The target was prefoldin subunit beta from Pyrococcus horikoshii.

Target sequence: MQNIPPQVQAMLGQLDTYQQQLQLVIQQKQKVQADLNEAKKALEEIETLPDDAQIYKTVGTLIVKTTKEKAVQELKEKIETLEVRLNALNRQEQKINEKVKELTQKIQAALRPPTAG

Starting antibody Fv, numbered sequentially along each chain: VH: EVQLVQSGAEVKKPGESLKISCKGSGYTSTKYRIGWVRQMPGKGLEWMGIILPDSSSIRYSPSFQGQVTISADKSITTAYLQWSSLKASDTAMYYCARVDISISTYGIDLWGQGTLVTVSS VL: DIVMTQTPLSSPVTLGQPASISCRSSQSLSHFLFARFLSWLQQRPGQPPRLLIYEADDLESGVPDRFSGSGAGTDFTLKISRVEAEDVGVYYCMQDLEPPLTFGGGTKVEIK

Co-folded model of the target and the binder:
Amino acid sequence: MQNIPPQVQAMLGQLDTYQQQLQLVIQQKQKVQADLNEAKKALEEIETLPDDAQIYKTVGTLIVKTTKEKAVQELKEKIETLEVRLNALNRQEQKINEKVKELTQKIQAALRPPTAG
Amino acid sequence: EVQLVQSGAEVKKPGESLKISCKGSGYTSTKYRIGWVRQMPGKGLEWMGIILPDSSSIRYSPSFQGQVTISADKSITTAYLQWSSLKASDTAMYYCARVDISISTYGIDLWGQGTLVTVSS
Amino acid sequence: DIVMTQTPLSSPVTLGQPASISCRSSQSLSHFLFARFLSWLQQRPGQPPRLLIYEADDLESGVPDRFSGSGAGTDFTLKISRVEAEDVGVYYCMQDLEPPLTFGGGTKVEIK
Repeated sequence: MQNIPPQVQAMLGQLDTYQQQLQLVIQQKQKVQADLNEAKKALEEIETLPDDAQIYKTVGTLIVKTTKEKAVQELKEKIETLEVRLNALNRQEQKINEKVKELTQKIQAALRPPTAG
Repeated sequence: EVQLVQSGAEVKKPGESLKISCKGSGYTSTKYRIGWVRQMPGKGLEWMGIILPDSSSIRYSPSFQGQVTISADKSITTAYLQWSSLKASDTAMYYCARVDISISTYGIDLWGQGTLVTVSS
Repeated sequence: DIVMTQTPLSSPVTLGQPASISCRSSQSLSHFLFARFLSWLQQRPGQPPRLLIYEADDLESGVPDRFSGSGAGTDFTLKISRVEAEDVGVYYCMQDLEPPLTFGGGTKVEIK
């Protein structure tokens, strides 16, 4: 078993934490991106329909009739909400990646053997 | 240089109409929203609303809904703020504000120099 | 609407000394895992506002590192480690979680 200095052990723990956080962000980002793409596609399709088109939406386990006007408004609000979430996740991913890189470099420096003369 | 350049100061009388402009330069406009912020003399900042440059999405603060019109010109990176009938209480500095929608939905990263609007009889 | 409350209203500071500004929101600005929807703006006399800090603690490009932000949830702080003459002005916190965007009432920093 290697003897790892306590400072390095603490940094390894931090690195593991950041890597777990990064995976959570990436997974949530992928889900939000998929939902955003679906909402944008739905909006594009609905906007090509007549104003009096019969439109149905899913509410839980129910299918409910709505109007084109209401559906367009609801989709625009959903897209806005998803954009807020996606933007936040993109910023988090970038910040955590930078911290992982910094910490990795510090750990590598702390574990580097002294240069032999 | 990346900047927002607003139209010049205006002195108006109550009841007159007015349209002020905000032109972005040094960046691609299709990824940005332009918002408007009011600052009454000696007071803080008030968000008025926001528009994409292609005029497809407009969101007003409830306090300003129906009081002003926000618009944009798709052929150039210009946004507008317009009153159909000015009141003395509209006397204020008006700032345009940029949002990079690829980074943030509402976060303001760039401000115009301001347009002073003075409404007095 | 999310209410933003700043303290103090005025912060006279001796040149070279620190300043600290507090901002409280009526709702949490910490959401979506680790995001914080709080920015700090600086408005120098006669100038438009300028973004200093976004995401509660990230410095905007070109902002000196004597400025720092901290906080989460409903309580946020802007600090200037050593106030310089160019730091005179009014500082605002702003939430960018949901429309209408709302600002704190402002804190005037001045040299005494």

Nothing here was measured; every structure and outcome is a computed prediction.

The first candidate combined heavy-chain S29F and T105G with light-chain F32Y, and was predicted to bind more avidly than the start. Light-chain Y32 still lay against target R85 and A88, but traded contacts with V84 and Q92 for packing on L89 and a hydrogen bond to R85. Heavy-chain G105 lost the threonine's hydrogen bond to target N87 and only grazed V84, while position 29 had no steady contact either way. Elsewhere, heavy-chain R33 gained a salt bridge to target E80. No single swap could take the credit, and all three were carried forward.

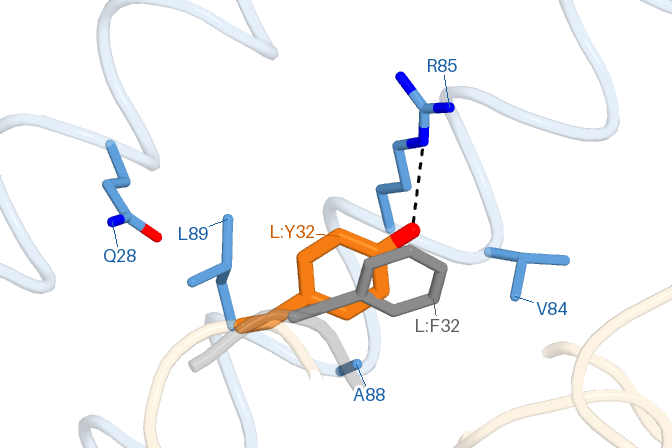
Light-chain F32Y, with the old side chain gray, the new one orange, and target Q28, V84, R85, A88 and L89 blue. These views use one predicted model apiece and draw its polar contacts as dashes; a bond that most other predictions lack is treated as absent in the text.

With light-chain L33I, predicted binding was essentially unaffected. Leucine had touched target L24 and V25, whereas isoleucine touched Q21 and L24, so this patch apparently accepted either branching pattern. The leucine stayed.

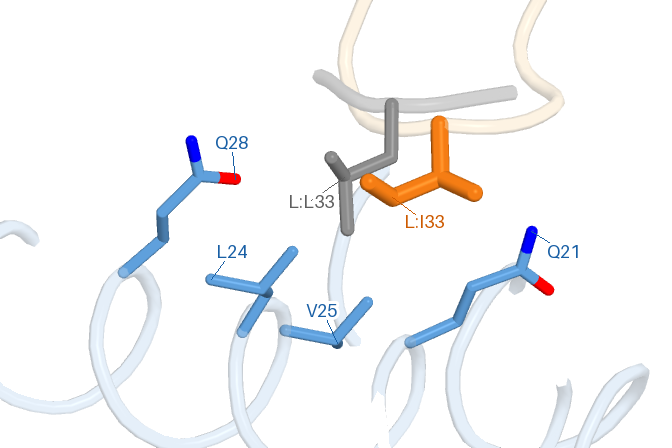
Light-chain L33I beside target Q21, L24, V25 and Q28.

Light-chain F34N and A35D together seemed to diminish computed affinity. The phenylalanine had packed against target Q21, Q92 and I96, but asparagine made only a backbone hydrogen bond to Q92. Where alanine had simply touched target Q92, aspartate added a hydrogen bond to it, contact with A88 and a salt bridge to R91. These gains may not have repaid the lost aromatic packing, and the pair was dropped.

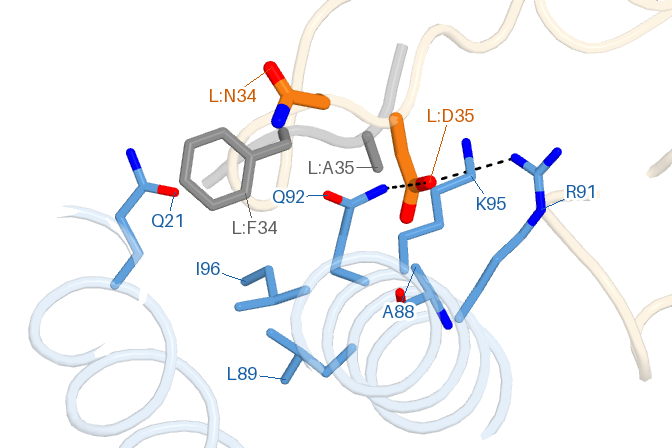
Light-chain F34N and A35D among target Q21, A88, R91, Q92 and I96.

Checked in silico, heavy-chain S102L looked like a downgrade. Serine had only brushed target N87, and leucine gained a backbone hydrogen bond to R91 without finding anything to pack against. Meanwhile, heavy-chain I101 came off target V84 and heavy-chain R59 lost its salt bridge to target E80. The larger side chain may have disturbed how the loops sat, and it was not kept.

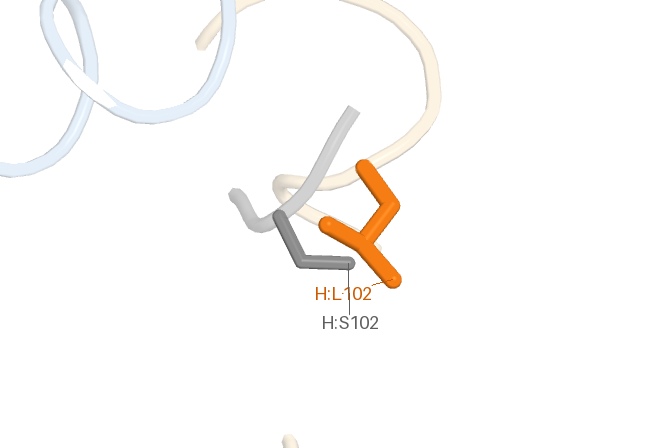
Heavy-chain S102L, with the old binder laid onto the new pose and no target residue near enough to draw.

The heavy-chain S56E candidate was expected to bind about as well as the best design so far. Neither serine nor glutamate held a steady target contact, so the added charge presumably had little to act on. The swap was left behind.

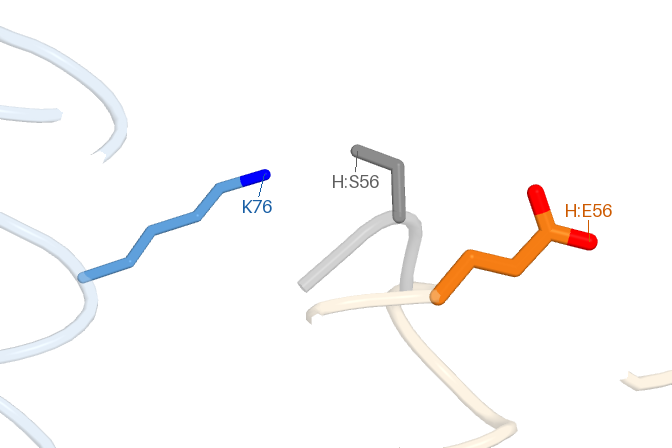
Heavy-chain S56E shown with target K76.

For heavy-chain S56R plus light-chain A35Y and P99H, modelled binding suffered. Light-chain Y35 extended the alanine's contact with target Q92 to A88 and R91, but light-chain Y32 lost its hydrogen bond to target R85. Light-chain H99 gave up the proline's faint contact with target E80, and heavy-chain position 56 still had no partner. The contacts did not clearly explain the decline, and none of the swaps was kept.

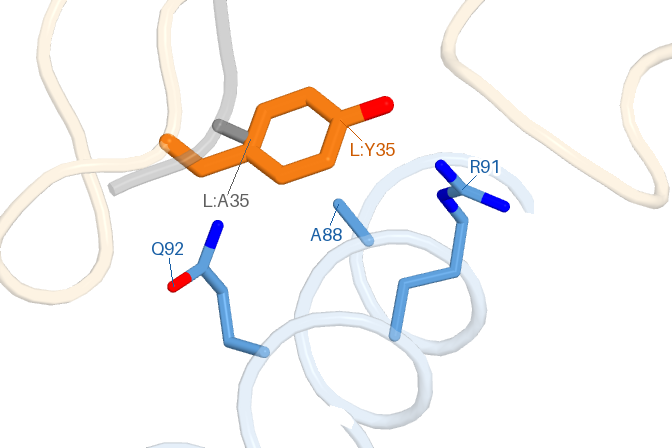
Light-chain A35Y beside target A88, R91 and Q92.

Light-chain A35L on its own appeared to enhance predicted affinity. Alanine had rested on target Q92, whereas leucine reached A88, R91 and K95. Arginine and lysine have long hydrocarbon stems beneath their charges, which probably suited a medium-sized aliphatic side chain. The hydrogen bond from light-chain Y32 to target R85 disappeared here too, suggesting it was dispensable. This became the best design so far.

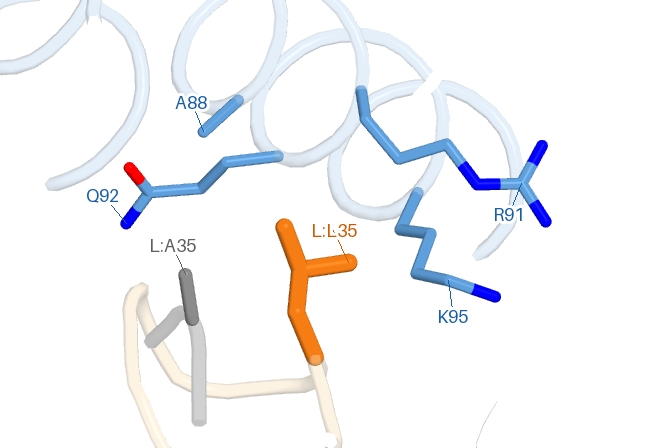
Light-chain A35L beside target A88, R91, Q92 and K95.

In silico, heavy-chain R33I with Y106N looked like a severe downgrade. The arginine had formed salt bridges to target E80 and E83, and the tyrosine had hydrogen-bonded to E80 while packing against it and V84. Without them, the antibody could not be placed reliably, so there were no new contacts to interpret. That pointed to the grip around target E80 as an anchor, without showing which swap hurt more. Both were rejected.

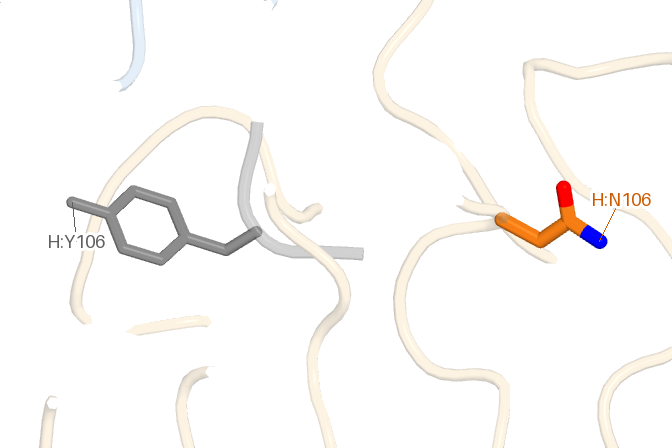
Heavy-chain Y106N, with the old binder overlaid on the new pose and no target residue within drawing range.

The candidate carrying heavy-chain S55D and light-chain Y32S was predicted to bind less avidly than the best design so far. Heavy-chain position 55 kept its backbone hydrogen bond to target K76. Light-chain Y32 had covered target A88, L89 and Q92, whereas serine reached only Q92, albeit with a hydrogen bond. Losing the ring's broad surface seemed the likelier cause, though it was not tested alone. Neither swap went forward.

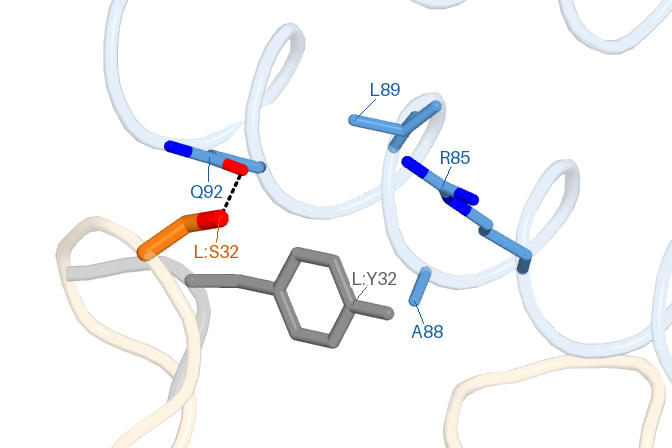
Light-chain Y32S beside target R85, A88, L89 and Q92.

With heavy-chain S57L and S104G, computed binding improved. Heavy-chain S57 had touched only target K76, but leucine spread across K76, E77 and E80, plausibly another case of a nonpolar group settling on the stems of charged residues. Heavy-chain S104 had grazed target A88, and glycine lightly brushed V84, N87 and A88, while neighbouring heavy-chain I103 gained a backbone hydrogen bond to target R91. Either swap could have contributed, and both joined the best design so far.

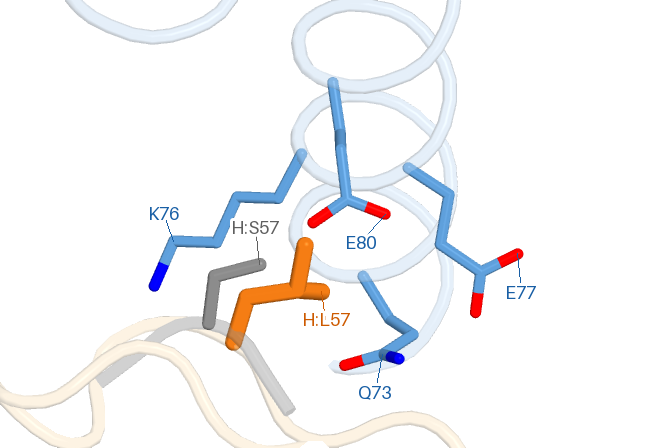
Heavy-chain S57L beside target Q73, K76, E77 and E80.

Heavy-chain R59V and I103A with light-chain L33K seemed to leave modelled affinity intact. Valine kept the arginine's contact with target E77 but lost its salt bridge to E80. Alanine preserved the isoleucine's packing and backbone hydrogen bond with target R91, and lysine touched target Q21 as leucine had. That particular salt bridge therefore looked expendable in this combination. The swaps were not adopted.

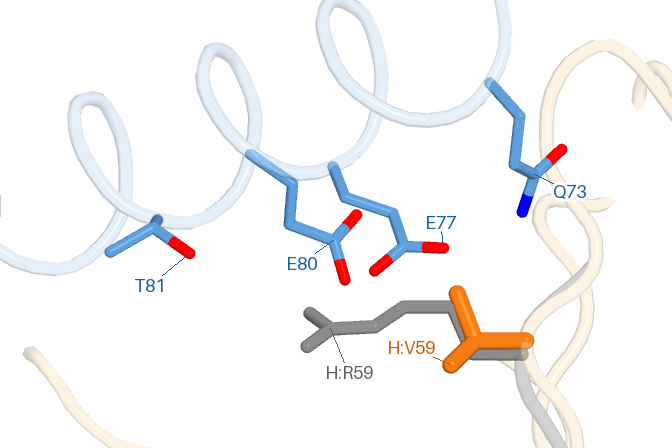
Heavy-chain R59V beside target Q73, E77, E80 and T81.

When modelled, heavy-chain I101Q with G104W came out as a major downgrade. Glutamine retained the backbone hydrogen bond to target N87 but lost the isoleucine's packing on V84. Tryptophan pressed against target A88, which glycine had only skimmed. The pose shifted, and heavy-chain backbone hydrogen bonds to target Q73, K76 and R91 were lost. Crowding, the loss of a hydrophobic contact or both could have been responsible, and the pair was discarded.

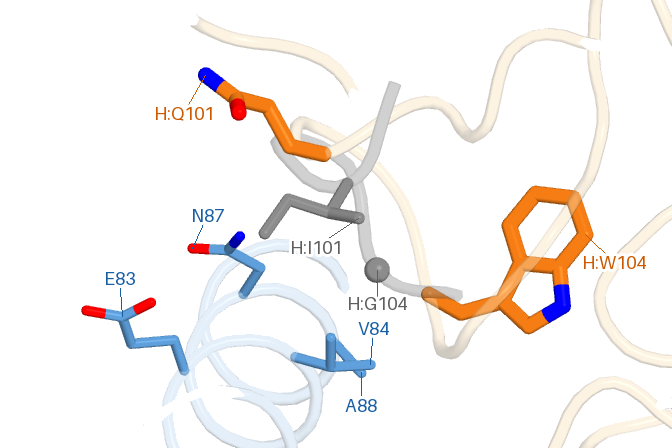
Heavy-chain I101Q and G104W among target E83, V84, N87 and A88.

The candidate with heavy-chain R59L and light-chain Y32M and L35W was expected to bind less tightly than the best design so far. Heavy-chain L59 kept target E77 and lost the E80 salt bridge, just as valine had. Light-chain M32 left target R85, A88 and L89 for Q21, L24 and V25, while light-chain W35 exchanged target R91 and K95 for L89 and Q92. The rearranged light-chain contacts seemed the likelier problem, although no swap was isolated. All three were dropped.

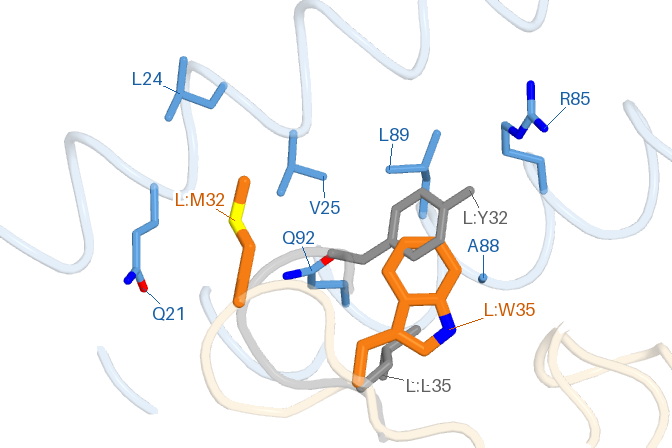
Light-chain Y32M and L35W with target Q21, L24, V25, R85, A88, L89 and Q92, the old binder laid onto the new pose.

For light-chain D58E, predicted binding was about unchanged. Neither acid made steady contact with the target, which probably explained why the extra methylene mattered so little. The aspartate stayed.

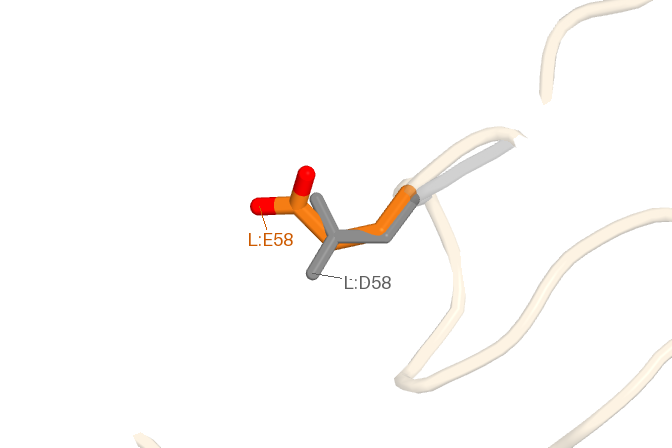
Light-chain D58E, with no target residue close enough to draw.

The best design overall was the tenth candidate, which was predicted to bind far better than the start. It carried heavy-chain S29F, S57L, S104G and T105G, along with light-chain F32Y and A35L.

Final sequence: VH: EVQLVQSGAEVKKPGESLKISCKGSGYTFTKYRIGWVRQMPGKGLEWMGIILPDSSLIRYSPSFQGQVTISADKSITTAYLQWSSLKASDTAMYYCARVDISIGGYGIDLWGQGTLVTVSS VL: DIVMTQTPLSSPVTLGQPASISCRSSQSLSHYLFLRFLSWLQQRPGQPPRLLIYEADDLESGVPDRFSGSGAGTDFTLKISRVEAEDVGVYYCMQDLEPPLTFGGGTKVEIK

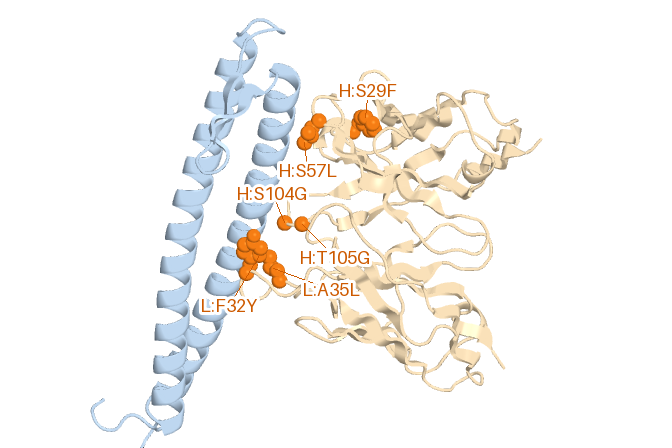
The final complex, with the target pale blue, the binder pale orange and side chains that differ from the start as orange spheres.

For this helical site, the predictions favored a polar anchor with hydrophobic packing alongside it. On the heavy chain, that meant positively charged R33 and aromatic, hydrogen-bonding Y106 at target E80, with aliphatic side chains at position 57 against target K76, E77 and E80 and at position 101 against target V84. The favored designs also had glycines at heavy-chain positions 104 and 105. On the light chain, the preference was for aromatic rings at position 32, over target A88, L89 and Q92, and at position 34, by target I96. Light-chain L35, lying across target A88, R91 and K95, was the only gain shown by a swap made alone.

The predictions argued against stripping the anchor at target E80, putting bulk at heavy-chain positions 102 or 104, or making heavy-chain position 101 or light-chain positions 32 and 34 polar and nonaromatic. Candidates with an acid or a large ring at light-chain position 35 also fared worse. Apart from heavy-chain S102L, these warnings came from combined swaps, so they remained tentative for any one position.